The target is a pentapeptide repeat-containing protein from Anaerolineae.

Target sequence: MGDQRKVSREELEKAAGQDQPDFQNCDLSSLDLGGADLKGVNLSRANLRGANLRGANLKEAYFLQADLTEADLREADLEGAILWEANLSRANLEGAKVELPTLAASILTGATMPDGTVHD

Starting minibinder: MEKIIEIAKKYAGEGNDYFVNAIAEAYEESKNSSEFRLSLERILGSKDFPKSVTVDERALLLKELIKAFEQ

Structure prediction before any mutation:
């Protein structure tokens, strides 16, 4: 059974300000989270395929083994985010605020990097 | 420093002195917790980090180390 709990933007935003909001293993695929405040959120192993995270505040968020395939992360703030073993294949990170060592711990095949170049 | 080493050894185990030393060095060189966190991300996210330490355990290690730095 691969079904994960589906989470709405409203549920995520209500959790903002909590100490380490926990949405591990949740399904956020294709969700529109543009500009959302998700600082410190735990999205480890979450399904974020195709999610819109453009301009979102993802400072110190946890994405351990998360699936961010084809996610839109343009201009997102990923400062301090942990991306260990996350899948960012074909994600768009153009303009994202993130250090390259932070990204190096993830899968970047075909991703658009913060500077606009495509990672191979 | 002694607390940083104690925490690192809790997770890294025997024979992982390289990573324990790298964590200690990062502690000594960091001016603030933000710099320390960036250094730890590199160290704990390394593909060479002992596989016996799960990614979840590494994340807990990160949290404990940052907490100790800020005390």
């Amino acid at each position: 059974m691969g079904d994960q709990r589906k989470v709405s933007r409203e549920e995520l935003e209500k959790a903002a300000g909590q100490d380490q909001p926990d949405f591990q293993n949740c399904d956020l695929s294709s969700l529109d989270l543009g500009g959302a405040d998700l600082k410190g959120v735990n999205l480890s192993r979450a399904n974020l395929r195709g999610a819109n995270l453009r301009g979102a505040n993802l400072k110190e968020a946890y994405f351990l083994q998360a699936d961010l395939t084809e996610a839109d992360l343009r201009e997102a703030d990923l400062e301090g985010a942990i991306l260990w073993e996350a899948n960012l294949s074909r994600a768009n990170l153009e303009g994202a605020k993130v250090e390259l060592p932070t990204l190096a711990a993830s899968i970047l095949t075909g991703a658009t990097m913060p500077d606009g170049t495509v990672h191979d | 420093m002694e607390k940083i080493i104690e925490i690192a050894k809790k997770y890294a185990g025997e024979g992982n002195d390289y990573f324990v030393n790298a964590i200690a060095e990062a502690y000594e060189e960091s001016k603030n917790s933000s710099e320390f966190r960036l250094s730890l991300e590199r160290i704990l996210g390394s593909k060479d980090f002992p596989k016996s330490v799960t990614v979840d355990e590494r994340a807990l290690l990160l949290k404990e180390l940052i907490k100790a730095f800020e005390q």

Every structure and binding effect described here is predicted by computer, not measured in a lab.

Problem: The binder's E41, on helix 3, rests against target I82 and hydrogen-bonds to T102. Any predicted binding penalty from E41N?

Solution: None; it's a bonus, and this variant becomes the baseline, the design we build on and compare against. N41 keeps both contacts and adds hydrogen bonds to the target's W84 and A81 backbone. Elsewhere, binder R42 meets target P101, and binder R37 stops packing against target G80. A short amide that both donates and accepts hydrogen bonds probably suits this spot.

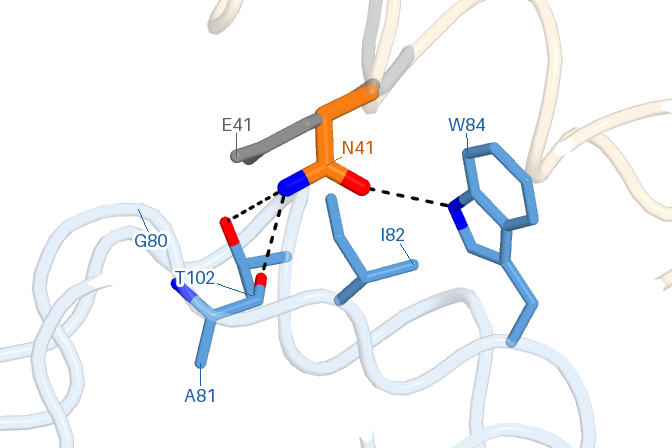
E41N, old side chain gray and new orange, with target G80, A81, I82, W84 and T102 in blue. Only one of the repeated predictions is pictured each time, with dashes for its possible hydrogen bonds; some don't hold up in repeat predictions, and the text doesn't count them.

Problem: Binder G45 only grazes target W84 and A105. Is predicted binding impaired by G45V?

Solution: Yes, severely, and no reliable bound arrangement emerges. Helix 3 likely passes too close to the target here to fit a side chain.

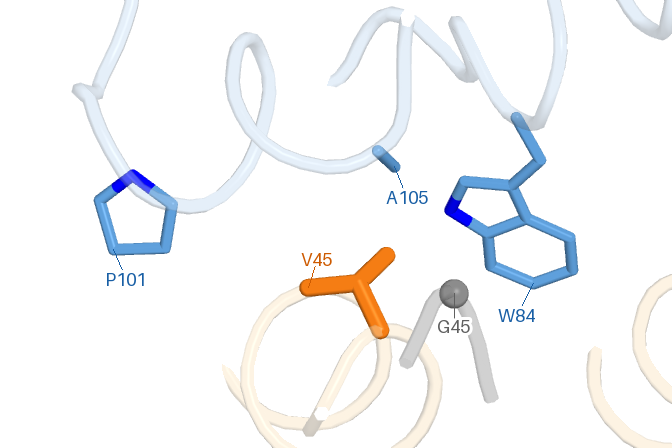
G45V near target W84, P101 and A105.

Problem: Binder L40 brushes target W84, binder L44 presses against it, and binder K63, on helix 4, lies against target Y62. Is modelled binding enhanced by L40V, L44A and K63F together?

Solution: No, it's greatly diminished, and the binder's placement becomes uncertain. Shrinking the leucines may uncover W84, but the three effects can't be separated.

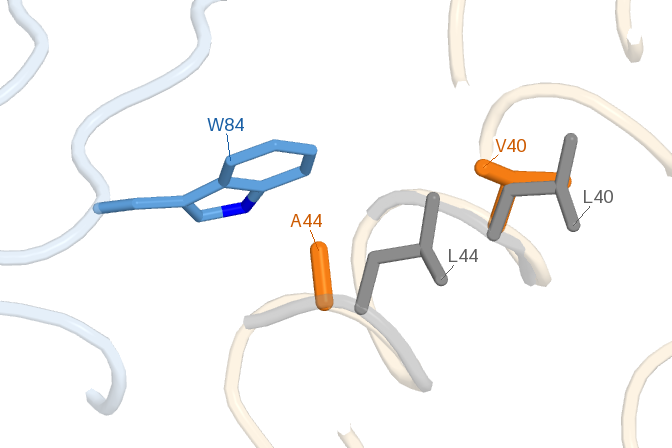
L44A and L40V beside target W84, with the variant overlaid on the earlier design's pose.

Problem: Binder V55, on helix 4, touches target Q65 and E85. What would you expect V55L to do to binding strength, if anything?

Solution: Probably strengthen it, so L55 joins the baseline. It also reaches target W84, and binder A59 meets target Y62, though binder R42 leaves target P101 and binder R58 loses its salt bridge to target E85. Leucine may simply fit more comfortably than valine, which branches near the backbone; the added contacts need not be the cause.

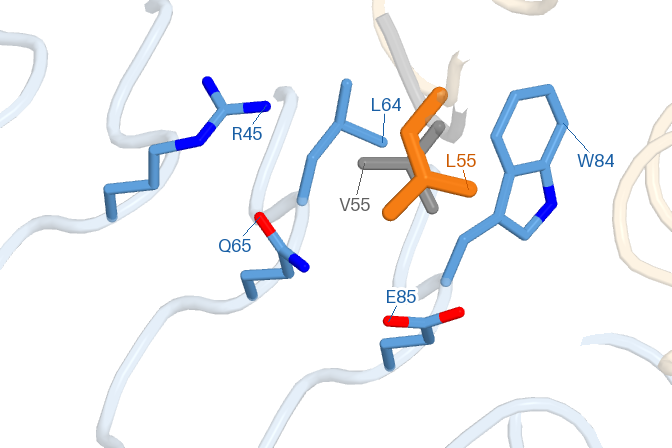
V55L among target R45, L64, Q65, W84 and E85.

Problem: Binder L62 leans on target W84, and binder K63 on target Y62. Any predicted penalty from L62M with K63G?

Solution: Yes, a penalty. M62 reaches target I82 as well as W84, but G63 has no lasting contact. Losing the Y62 contact and putting a flexible glycine in a helix are plausible costs, though neither substitution is tested alone.

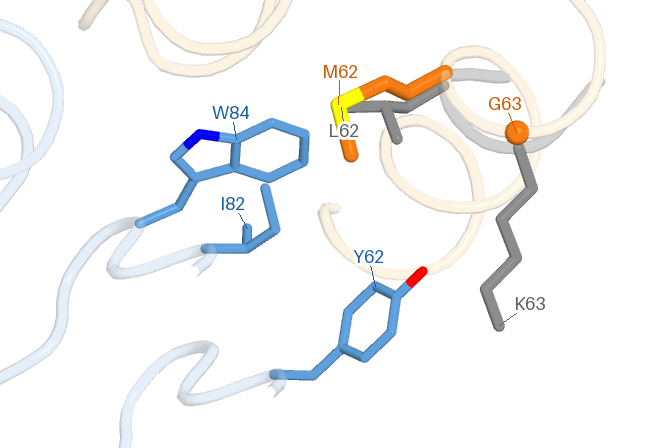
L62M and K63G with target Y62, I82 and W84.

Problem: Binder A12, on helix 1, has no steady target contact, while binder A59 touches target Y62. Is computed binding impaired by A12L with A59V?

Solution: Not at all; it's enhanced, and both carry forward. V59 spans target Y62, L64 and W84, while L12 stays off the interface. Binder R42 regains target P101, and binder L62 slips off target W84. Valine plausibly fills a hydrophobic gap, although L12 could help through the binder's own fold.

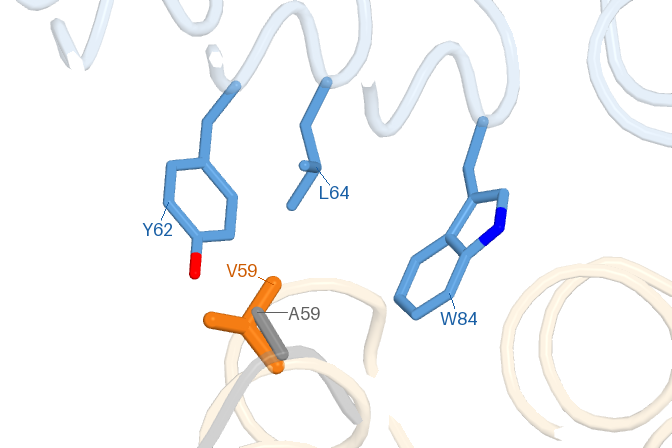
A59V with target Y62, L64 and W84.

Problem: Binder L55 now contacts target L64, Q65, W84 and E85. Is predicted binding enhanced by the L55G variant?

Solution: No, it's essentially unaltered, and the baseline keeps L55. G55 merely skims target L64, which binder V59 no longer reaches, but binder R58 recovers its salt bridge to target E85. That may offset the lost packing.

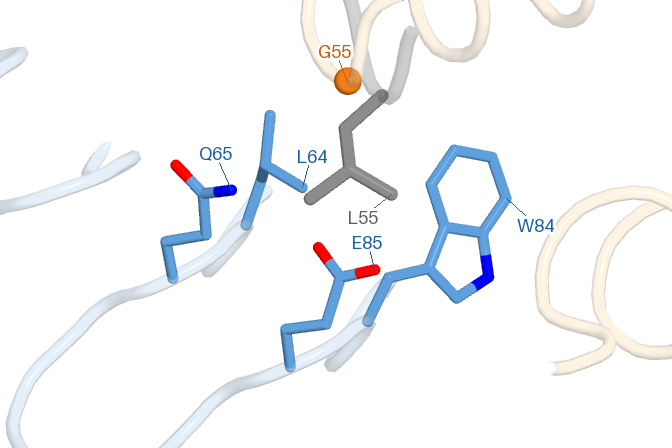
L55G with target L64, Q65, W84 and E85.

Problem: Binder N41 touches target I82 and hydrogen-bonds to A81, W84 and T102. Binder R58 lies against target W84, and binder L62 grazes target Y62. What would you expect N41D, R58W and L62I to do to binding?

Solution: Probably weaken it sharply; no convincing complex appears. Aspartate lacks asparagine's side-chain hydrogen-bond donor and tryptophan adds bulk, but any of the three could be responsible.

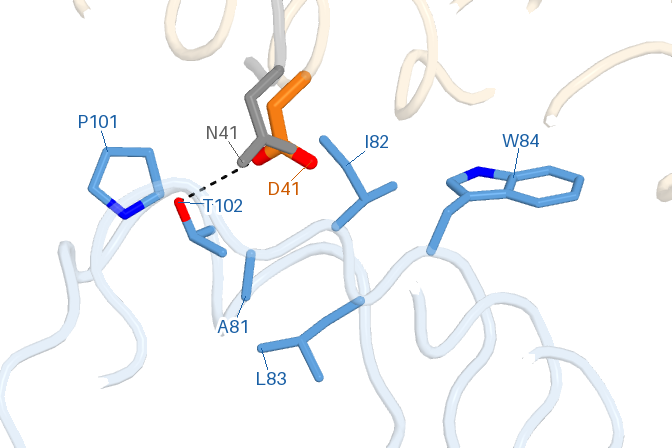
N41D with target A81, I82, W84 and T102.

Problem: Binder L44 sits against target W84. Any computed binding penalty from L44E?

Solution: Yes, a heavy one, with no trustworthy docking position. A charged carboxylate is probably a poor replacement for leucine against that aromatic ring.

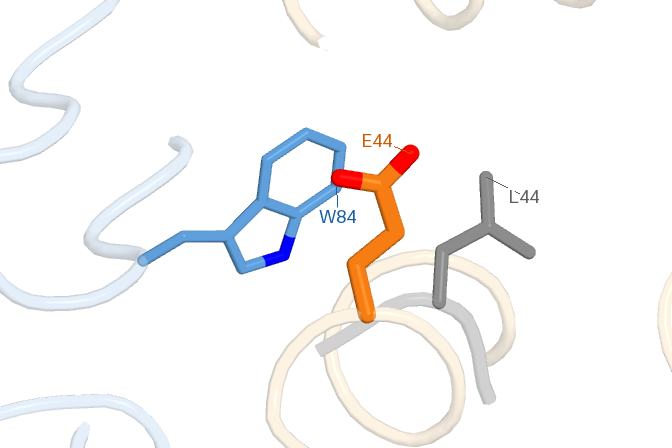
L44E beside target W84.

Problem: Binder R37 touches target E60 and hydrogen-bonds to the G80 backbone. Binder R42 and K63 rest on target P101 and Y62, respectively. Is predicted binding impaired by R37F, R42A and K63Q?

Solution: Not at all; it's enhanced, and all three enter the baseline. F37 covers target G80 and I82, Q63 hydrogen-bonds to target Y62, and A42 hardly reaches P101. Binder L62 returns to target W84, while binder N41 loses target I82 and T102. The aromatic packing and new hydrogen bond may both help, but the credit belongs to the set.

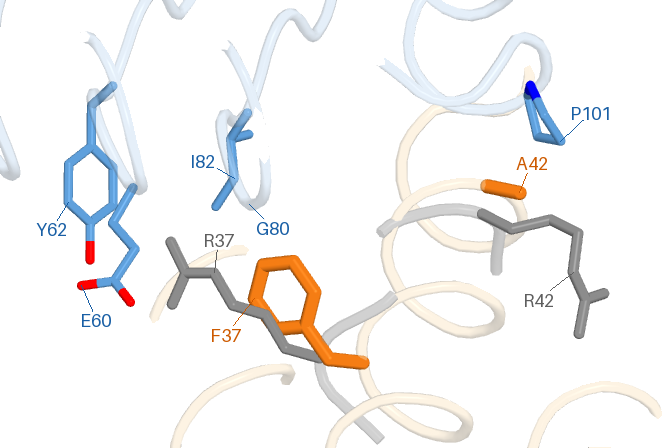
R37F and R42A with target E60, Y62, G80, I82 and P101.

Problem: Binder G45 still lies just within reach of target W84 and A105. Is modelled binding enhanced by the G45R variant?

Solution: No, it's much diminished, and the binder can't be placed with confidence. Arginine is flexible, but it seems to find no more room than valine does.

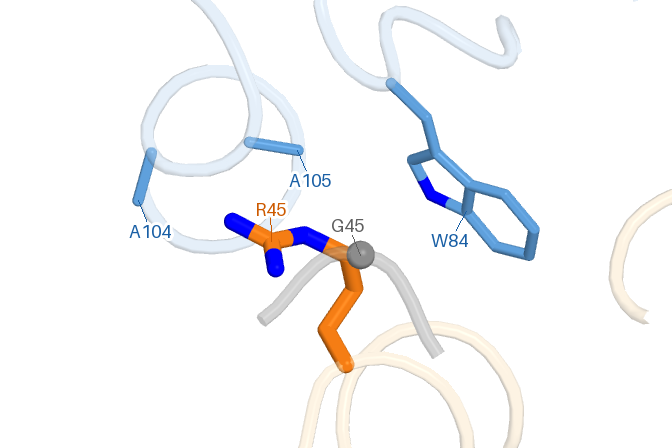
G45R near target W84, A104 and A105.

Problem: Binder F37 covers target G80 and I82, binder N41 hydrogen-bonds to target A81 and W84, and binder L44 flanks that tryptophan. What would you expect from F37Q, N41Y and L44A?

Solution: Probably far weaker binding, with no dependable model of the complex. This round alters three contact points at once, so lost packing and lost hydrogen bonds are both candidates.

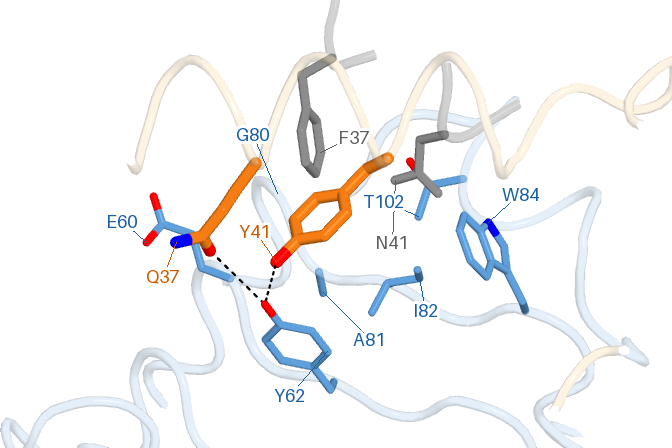
N41Y and F37Q with target G80, A81, I82 and W84.

Problem: Binder L55 nestles among target L64, Q65, W84 and E85. Any predicted penalty from L55Q?

Solution: Yes, a large one, and the bound geometry is unresolved. Since glycine is tolerated in an earlier baseline, lost packing alone is an unlikely explanation. Partly burying a polar amide may cost more than leaving the space empty.

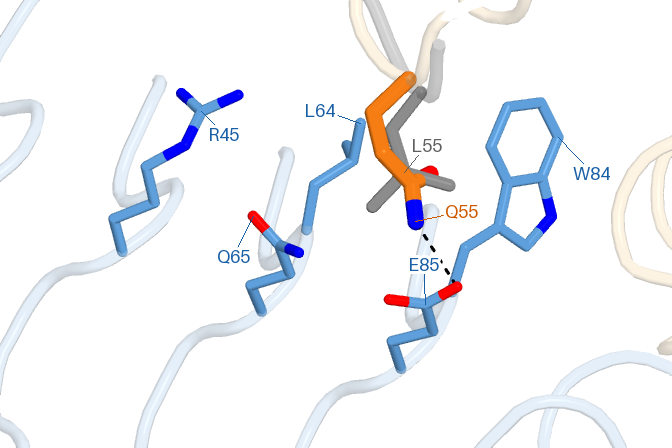
L55Q among target R45, L64, Q65, W84 and E85.

Problem: Binder L38 touches target E99, binder D56 forms a salt bridge with target R45, and binder R58 lies along target W84. Is computed binding impaired by L38V, D56E and R58E?

Solution: Yes, badly. Yet all three contacts survive, and V38 adds target P101, so the contacts don't explain the drop. Reversing the charge at binder position 58, near target E85, is one possible cause.

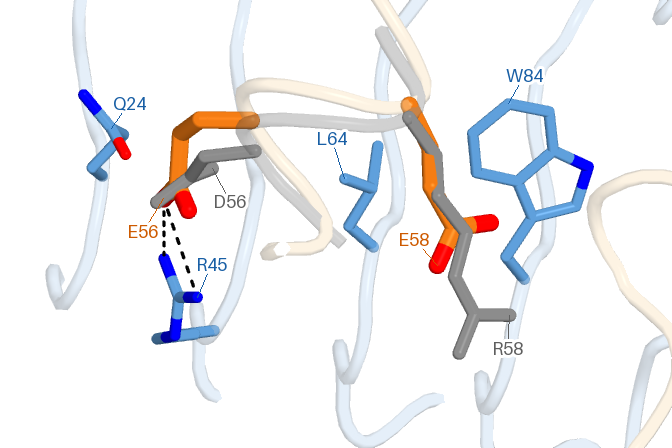
D56E and R58E with target Q24, R45, L64 and W84.

Problem: Binder G45 makes only glancing contact with target W84 and A105. Is predicted binding enhanced by G45A, which adds one methyl group?

Solution: No, it's greatly diminished. A45 does pack against target W84, but the backbone of binder N41 loses its hydrogen bond to that residue. Even a methyl appears to nudge the helix out of place, consistent with the valine and arginine results.

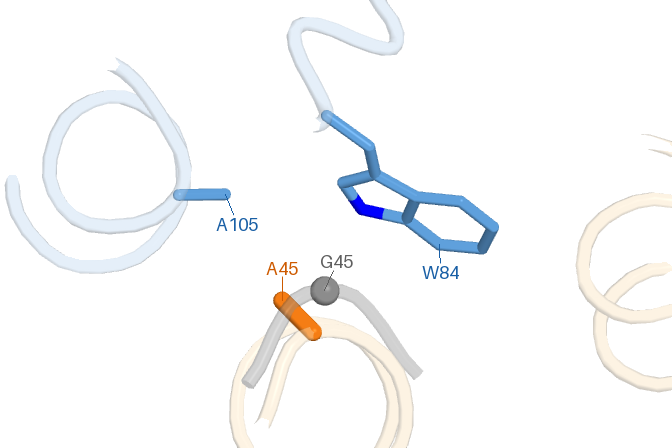
G45A beside target W84 and A105.

Problem: Binder L55 touches target L64, Q65, W84 and E85. What would you expect L55F to do to binding strength?

Solution: Probably weaken it a great deal; no credible binding mode turns up. Phenylalanine is hydrophobic, but its rigid ring is likely too big for a space that accepts leucine, valine or glycine.

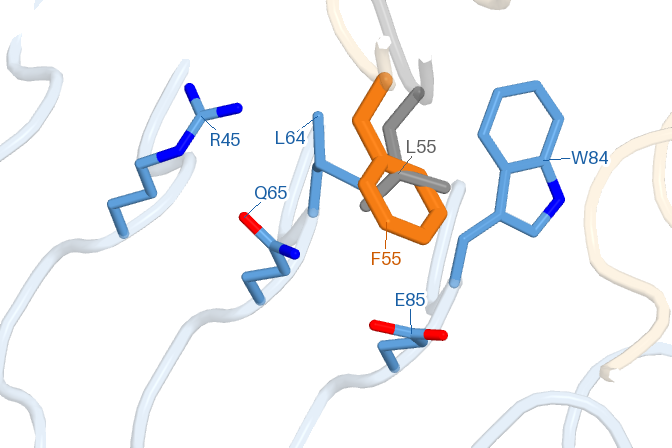
L55F among target R45, L64, Q65, W84 and E85.

Problem: Binder D56 pairs its negative charge with target R45. Any modelled binding penalty from D56S?

Solution: Yes, a steep one, leaving the binder's position in doubt. Neutral serine can't form the salt bridge, which suggests that this charge pair anchors helix 4.

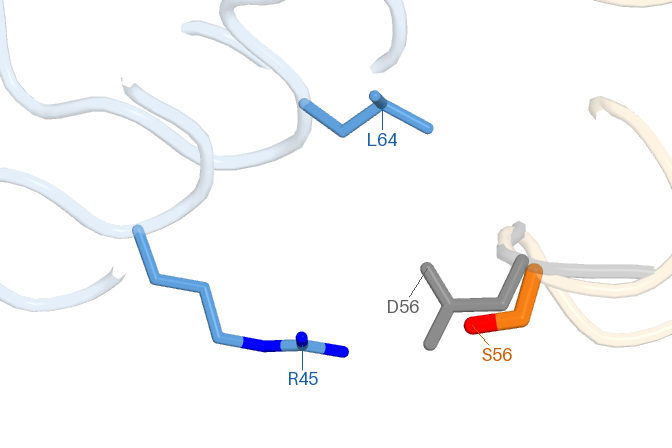
D56S with target R45 and L64.

Problem: Binder N41 hydrogen-bonds to target A81 and W84. Binder L55 and V59 share target L64 and W84, with the former also on Q65 and E85 and the latter on Y62. Is predicted binding impaired by N41Y, L55I and V59Y?

Solution: Yes, strongly, and no clear complex emerges. Two bulky tyrosines may crowd the interface, and the asparagine amide is gone, but no single substitution can be blamed.

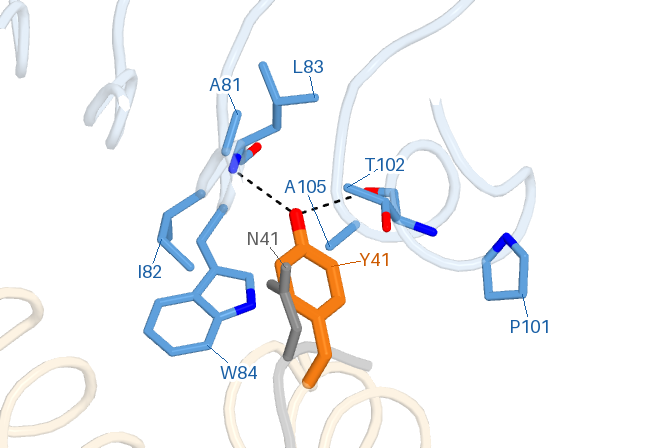
N41Y with target A81, I82, W84 and T102.

The best design carries A12L, R37F, E41N, R42A, V55L, A59V and K63Q. It is predicted to bind far better than the start, through a confidently modelled interface.

Final sequence: MEKIIEIAKKYLGEGNDYFVNAIAEAYEESKNSSEFFLSLNAILGSKDFPKSVTLDERVLLLQELIKAFEQ

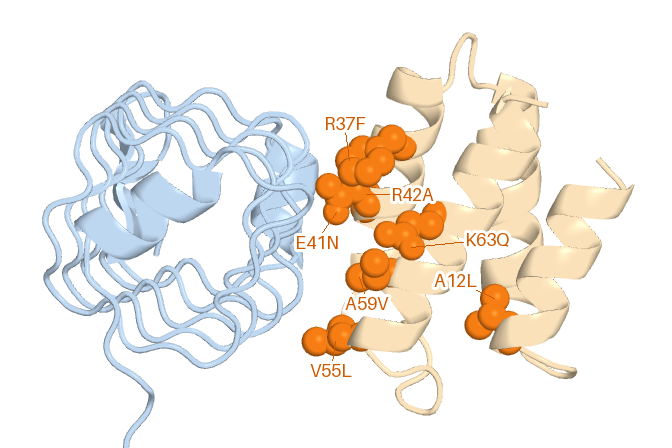
The whole final complex, target pale blue and binder pale orange, with side chains that differ from the start as orange spheres.

So what does this target want? The predictions favor a binder that surrounds target W84 from two helices, using L44, L55, R58, V59 and L62. On helix 3, they favor asparagine at 41 to hydrogen-bond with the target's W84 and A81 backbone, a hydrophobic residue at 44, and glycine at 45. On helix 4, they favor leucine at 55, although glycine is tolerated, and aspartate at 56 facing target R45.

Valine at binder position 59, phenylalanine at 37 over target G80 and I82, and glutamine at 63 beside target Y62 are also favored, though only as parts of combined changes. Binder L38 against target E99 and a salt bridge from binder K51 to target E85 complete the interface.

On the binder, the predictions argue against any side chain at 45, a negative charge at 44, a polar amide or aromatic ring at 55, and removing the charge at 56.